The target is the C-terminal domain, or a segment containing it, of a FimD/PapC family protein from Enterobacterales. Proteins of this family are outer-membrane ushers that assemble pili.

The site consists of several β-strands and their neighboring loops. One target strand pairs with the first strand of a 74-residue minibinder, while side chains from the binder's sheet, helix and loops cover the surrounding surface.

Target sequence: MDGNVIKVAPTRGAISKVIFDVRKGYNFLVSLQYQEKPIKFGTVVVNDSGKNISIVNDDSTVYLTGVKPNSSYTVNIDKDKLCKFSIKYDENDKMKNINKVNVACQ

Starting binder sequence: NNEPLHILIEIEIKGKKAFVQVILLENGTLLILINAKKSLKLDKKALEIIKKIARILFKDYPKAPIKIKLTYKD

In silico complex, binder last:
Amino acid sequence: MDGNVIKVAPTRGAISKVIFDVRKGYNFLVSLQYQEKPIKFGTVVVNDSGKNISIVNDDSTVYLTGVKPNSSYTVNIDKDKLCKFSIKYDENDKMKNINKVNVACQ
Amino acid sequence: NNEPLHILIEIEIKGKKAFVQVILLENGTLLILINAKKSLKLDKKALEIIKKIARILFKDYPKAPIKIKLTYKD
């Protein structure tokens, strides 16, 4: 895990390890368009390295941070079903704190 | 300011991993999304610890209401 660890007071509960991924960068709220169907709530979104980077909400939206130009993502829809989407933006554009886009997941 | 609007957390409970995303929504709510294996049974104590972590991570928003949405994967 790259560098983002917060100390947690010792607990006698079930949780034994916590790893954080806190990224600086542009934030996107992505509305995914997938074959006129909602994407199942809780579906995991992975980046090009296969790392889990977001969870699809019950309105088929995905919150992303640290988004770089031409970023690509994979959504594991079902067993043996995938769709992919990309985020493209111009680095010279004035970016908002959260940037809202509609994107096809294909 | 490069304030995060969401933080990704991987937690380990009884040797099993759960993926947690904490999101500060535009309406001021802290939304906690959890994806965990079906074999991992998140009890009340584990959920309270997750909420506590969320409060620490978003300490600048101490009055934000918390909403948890939990799902299980195969």

Every structure and binding outcome described here is computed, not measured. Each candidate makes one mutation in the current lead, the best design so far, which at first is the starting binder.

## Candidate 1: F19W

Phe19, on the binder's second strand, rests against target Asn52, Ile53, Ser54 and Ile55. What happens when F19W enlarges its ring?

Prediction: The mutation is computed to be strongly unfavorable. No reliable bound arrangement emerges, so there are no new contacts to inspect. The double ring may need more room than this surface offers. The starting binder stays.

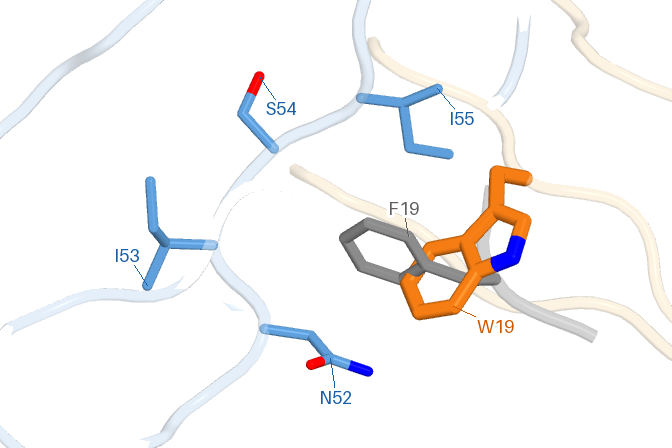
F19W beside target Asn52, Ile53, Ser54 and Ile55, with the old side chain gray, the new one orange and target residues blue. Only one of the repeated predictions is pictured each time, with dashes for its possible hydrogen bonds; the discussion ignores those that don't recur across predictions.

## Candidate 2: I49E

On the binder's helix, Ile49 touches target Ile15. How does I49E fare, putting a charge next to that hydrophobic residue?

Prediction: This candidate is expected to be a stronger binder and becomes the current lead. Glu49 lies along target Gly13, Ala14 and Ile15, hydrogen bonding to the backbone of the latter two. Binder Glu26 also picks up target Ile98. A long, polar side chain may suit this loop's exposed backbone better than a branched hydrocarbon does.

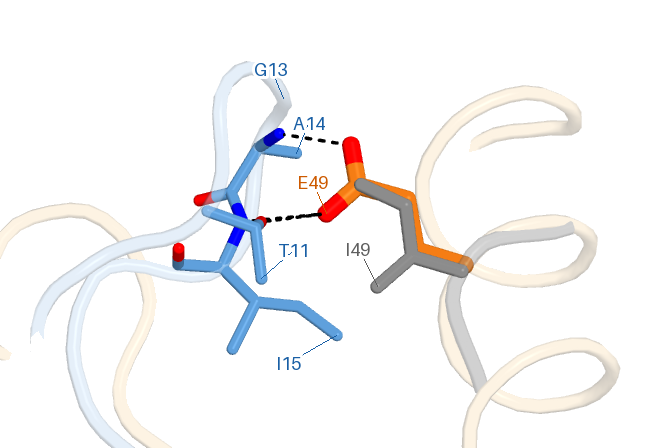
I49E with target Thr11, Gly13, Ala14 and Ile15.

## Candidate 3: L5N

Leu5, in the binder's opening loop, sits against target Asn27 and Asn97. Does it matter if L5N makes it polar at a similar size?

Prediction: Computed binding is essentially unchanged, and the current lead keeps leucine. Asn5 still meets target Asn27 but leaves Asn97, suggesting that neither the latter contact nor a hydrophobic side chain is essential.

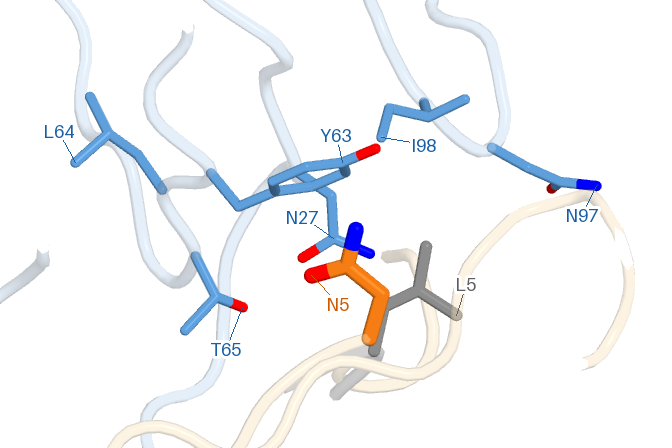
L5N among target Asn27, Tyr63, Asn97 and Ile98.

## Candidate 4: N35F

From the binder's third strand, Asn35 hydrogen bonds to the backbone of target Gly42 and touches Val44. What comes of trading its amide for a ring in N35F?

Prediction: A much weaker binder is expected, and Asn35 stays. The candidate cannot be placed on the target with confidence. Phenylalanine cannot make the side-chain hydrogen bond and is also bulkier; either could be responsible.

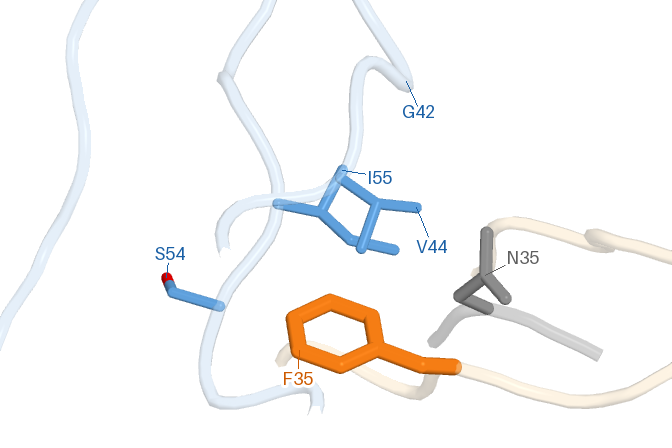
N35F near target Gly42, Val44, Ser54 and Ile55.

## Candidate 5: L8F

Leu8, on the binder's first strand, contacts target Ile53 and shares a backbone hydrogen bond with target Asp21. How does this position respond to the aromatic ring of L8F?

Prediction: The change is computed to be favorable and joins I49E in the current lead. Phe8 spreads across target Asn52, Ile53, Ser54 and Ile55, though the Asp21 bond is gone. Elsewhere, binder Phe19 gains target Val44 and binder Leu33 gains target Asn57, while the binder's own Ile53 leaves target Phe20. The broader packing probably outweighs the losses.

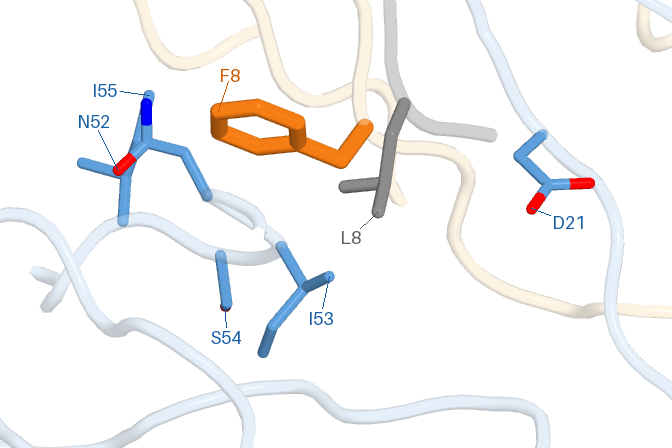
L8F with target Asp21 and the stretch from Asn52 to Ile55.

## Candidate 6: L5Y

Binder Leu5 now makes a backbone hydrogen bond to target Asn27, besides touching Asn27 and Asn97. What does L5Y do to this arrangement?

Prediction: This candidate is expected to be a weaker binder and is set aside. Tyr5 exchanges those contacts for one with target Ile98. Binder Pro4 loses target Val22, and binder Glu26 loses target Ile98. The large ring seems to shift the loop out of position.

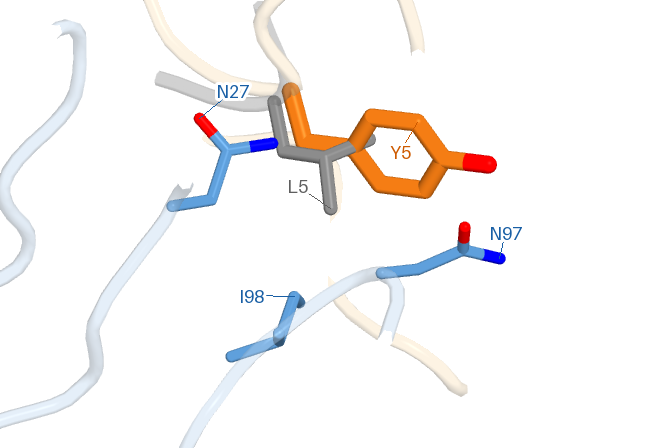
L5Y beside target Asn27, Asn97 and Ile98.

## Candidate 7: L5F

L5F replaces the same binder leucine, seated against target Asn27 and Asn97, with a ring that has no hydroxyl. How does it compare with the current lead?

Prediction: It too is computed to be unfavorable, so Leu5 remains. Phe5 reaches target Asn27, Tyr63 and Ile98, but the backbone hydrogen bond disappears and binder Pro4 again loses target Val22. Ring bulk is the likely problem in both candidates.

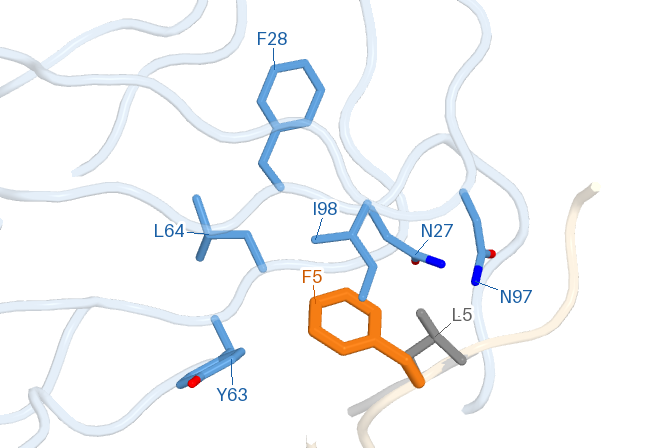
L5F among target Asn27, Tyr63, Asn97 and Ile98.

## Candidate 8: L57G

Leu57 extends from the binder's helix to target Phe20. What follows when L57G removes the side chain?

Prediction: A weaker binder is expected, and the mutation is dropped. Gly57 hardly reaches target Phe20. Binder Ile11 also loses target Val18, although binder Ile53 gains target Ile15. Lost hydrophobic cover is a plausible cause, and glycine may loosen the helix as well.

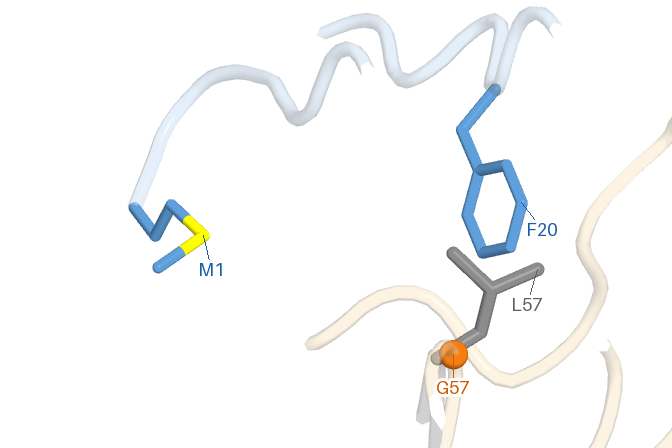
L57G with target Met1 and Phe20.

## Candidate 9: H6S

His6, on the binder's first strand, lies against target Asn27, Tyr63 and Leu64 and hydrogen bonds to the Leu64 backbone. What is the effect of shortening it with H6S?

Prediction: The mutation is computed to be strongly favorable and enters the current lead. Ser6 only grazes target Tyr63 and Thr65, so its contacts do not explain the gain. Perhaps histidine fits here only with strain, and a small residue lets the surrounding interface settle.

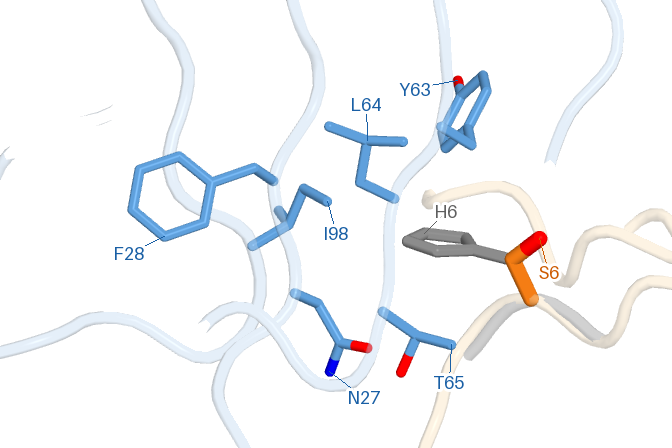
H6S near target Asn27, Tyr63, Leu64 and Thr65.

## Candidate 10: P4K

In the current lead, Pro4 of the opening loop rests on target Thr65. How does P4K, with its flexible, charged side chain, compare?

Prediction: This candidate is expected to be a weaker binder, so proline stays. Lys4 finds no lasting target contact. Binder Leu5 loses its backbone hydrogen bond to target Asn27, and binder Lys45 leaves target Gly13. Proline's rigidity probably helps hold the loop in shape.

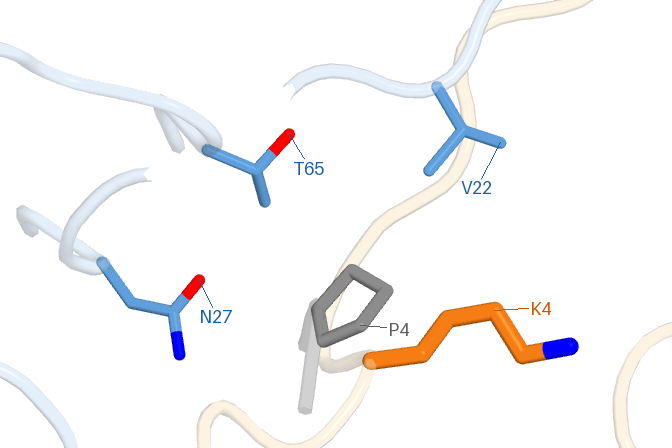
P4K with target Val22, Asn27 and Thr65.

## Candidate 11: L33S

Leu33, on the binder's third strand, sits among target Phe41, Ile55 and Asn57. What happens when L33S makes it small and polar?

Prediction: The swap is computed to be unfavorable and is not kept. Ser33 retains target Phe41 and hydrogen bonds to Asn57, but no longer reaches Ile55. Binder Lys69 loses its own bond to target Asn57, and binder Glu26 leaves target Ile98. The new bond apparently cannot repay the lost packing.

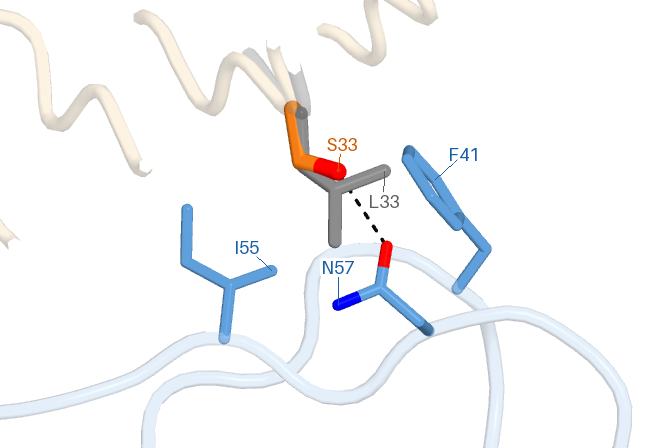
L33S beside target Phe41, Ile55 and Asn57.

## Candidate 12: L33Y

L33Y gives the same binder position both a ring and a hydroxyl. How do leucine's target neighbors, Phe41, Ile55 and Asn57, receive it?

Prediction: A much weaker binder is expected, and the current lead stands. Tyr33 touches all three and hydrogen bonds to target Asn57, while binder Lys69 loses its bond there and binder Ile13 leaves target Ala14. The ring may wedge the two surfaces apart.

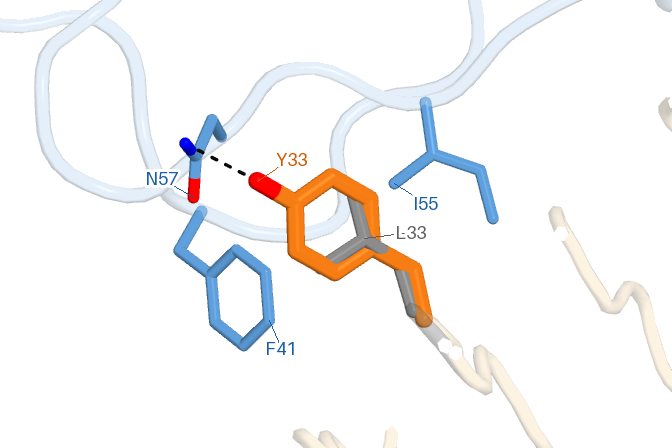
L33Y with target Phe41, Ile55 and Asn57.

## Candidate 13: L70A

Leu70, on the binder's fourth strand, just brushes target Phe41. Does trimming it with L70A change anything?

Prediction: The mutation is computed to be about neutral and is not carried forward. Ala70 has the same marginal contact, suggesting that this side chain contributes little to the interface.

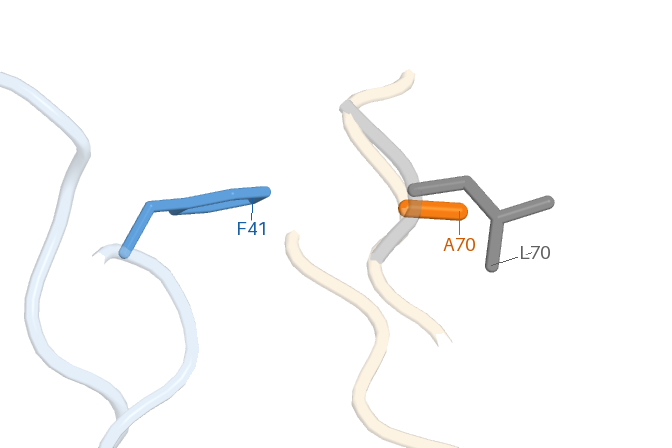
L70A near target Phe41.

## Candidate 14: F19M

Binder Phe19 now contacts target Val44 and Asn52. What if F19M replaces the ring with a flexible hydrophobic chain?

Prediction: Binding is expected to stay much the same, and Phe19 is retained. Met19 meets the same two target residues, so an aromatic ring appears unnecessary here.

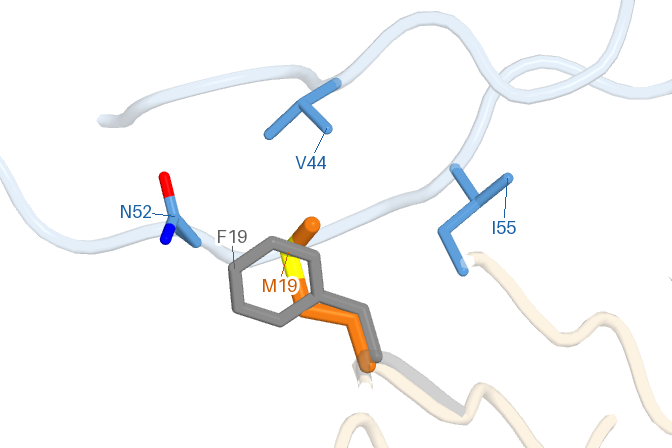
F19M among target Val44, Asn52 and Ile55.

## Candidate 15: L33F

Binder Leu33 still touches target Phe41, Ile55 and Asn57. How does L33F fare, offering them a purely hydrophobic ring?

Prediction: The change is computed to be strongly unfavorable, so leucine stays. Phe33 has the same partners, and contacts alone do not account for the drop. Taken with tyrosine, it suggests a space that fits leucine but not a broad, rigid ring.

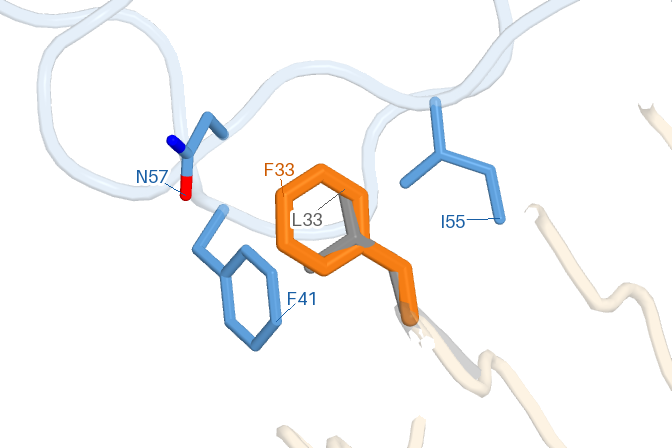
L33F next to target Phe41, Ile55 and Asn57.

## Candidate 16: N2Q

Near the binder's N-terminus, Asn2 hydrogen bonds to the backbone of target Lys96. What does the extra methylene of N2Q bring?

Prediction: Computed binding is about level with the current lead, which keeps Asn2. Gln2 preserves that bond, adds hydrogen bonds to target Gly25 and Asn27, and touches target Tyr26 and Asn97. The cost of ordering a mobile chain end may cancel these additions.

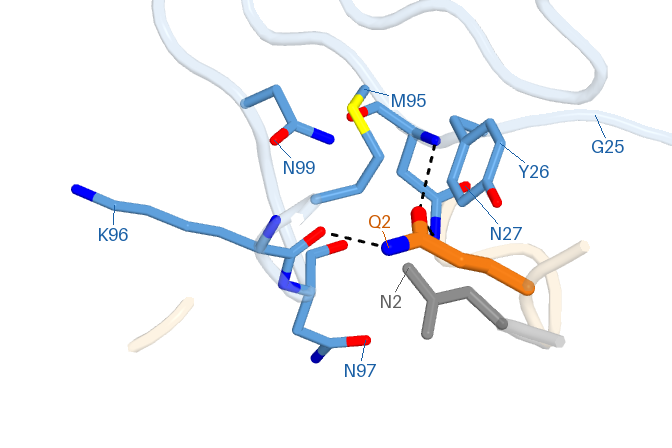
N2Q with target Gly25, Tyr26, Asn27, Lys96 and Asn97.

## Candidate 17: F19L

F19L puts a smaller, branched side chain where binder Phe19 meets target Val44 and Asn52. Which way, if any, does predicted binding move?

Prediction: No real change is computed, and the current lead stays. Leu19 keeps target Val44 and gives up Asn52. A moderately sized hydrophobic residue seems sufficient.

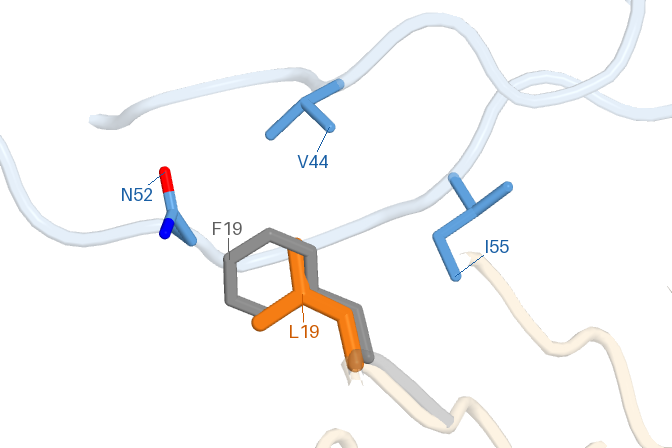
F19L beside target Val44, Asn52 and Ile55.

## Candidate 18: E49K

Binder Glu49 lies along target Gly13, Ala14 and Ile15, bonding to the backbone of the latter two. What does reversing its charge with E49K do?

Prediction: This candidate is expected to bind about equally well, and Glu49 stays. Lys49 touches target Ile15, lacks those hydrogen bonds and sits near the like-charged target Arg12; binder Lys45 also loses target Gly13. The contacts do not explain this tolerance. It hints that the benefit of I49E comes from a long polar residue replacing isoleucine, rather than from negative charge.

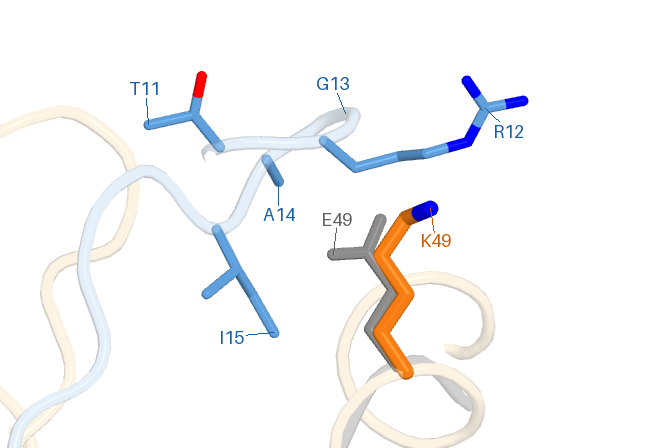
E49K near target Arg12, Gly13, Ala14 and Ile15.

## What this target wants

The best design overall is candidate 9, which carries H6S, L8F and I49E and is expected to be a much stronger binder than the starting design.

Final binder sequence: NNEPLSIFIEIEIKGKKAFVQVILLENGTLLILINAKKSLKLDKKALEEIKKIARILFKDYPKAPIKIKLTYKD

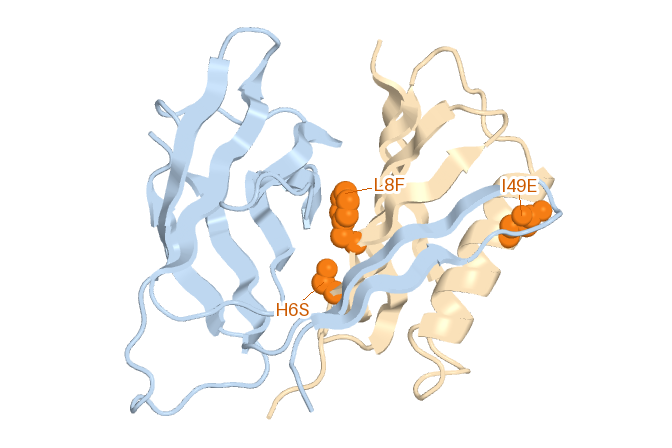
The final complex, with the target pale blue, the binder pale orange and the side chains changed by H6S, L8F and I49E as orange spheres.

The modelled interface rests on strand pairing, with binder Glu10 and Glu12 bonded backbone to backbone with target Ile19, Ser16 and Lys17. Alongside, binder Ile7, Ile11, Ile13 and Leu57 cover target Ile15, Val18 and Phe20. Binder Gln21 hydrogen bonds to target Ser54, and binder Glu26 and Lys69 form salt bridges with target Lys100 and Asp58. Of these binder positions only 57 is varied, and there leucine is preferred to glycine.

Elsewhere on the binder, the predictions favor a small serine at position 6, phenylalanine at 8 and a long polar residue of either charge at 49. They also favor keeping proline at 4, leucine at 33 and the hydrogen-bonding asparagine at 35. Position 5 accepts leucine or asparagine, position 19 accepts phenylalanine, methionine or leucine, and positions 2 and 70 tolerate the mutations tried.

The predictions argue against aromatic rings at binder positions 5, 33 and 35, tryptophan at 19, lysine at 4, and cutting back the leucines at 33 and 57. Across this site, they appear to reward a side chain that fits its space more than one that simply adds contacts.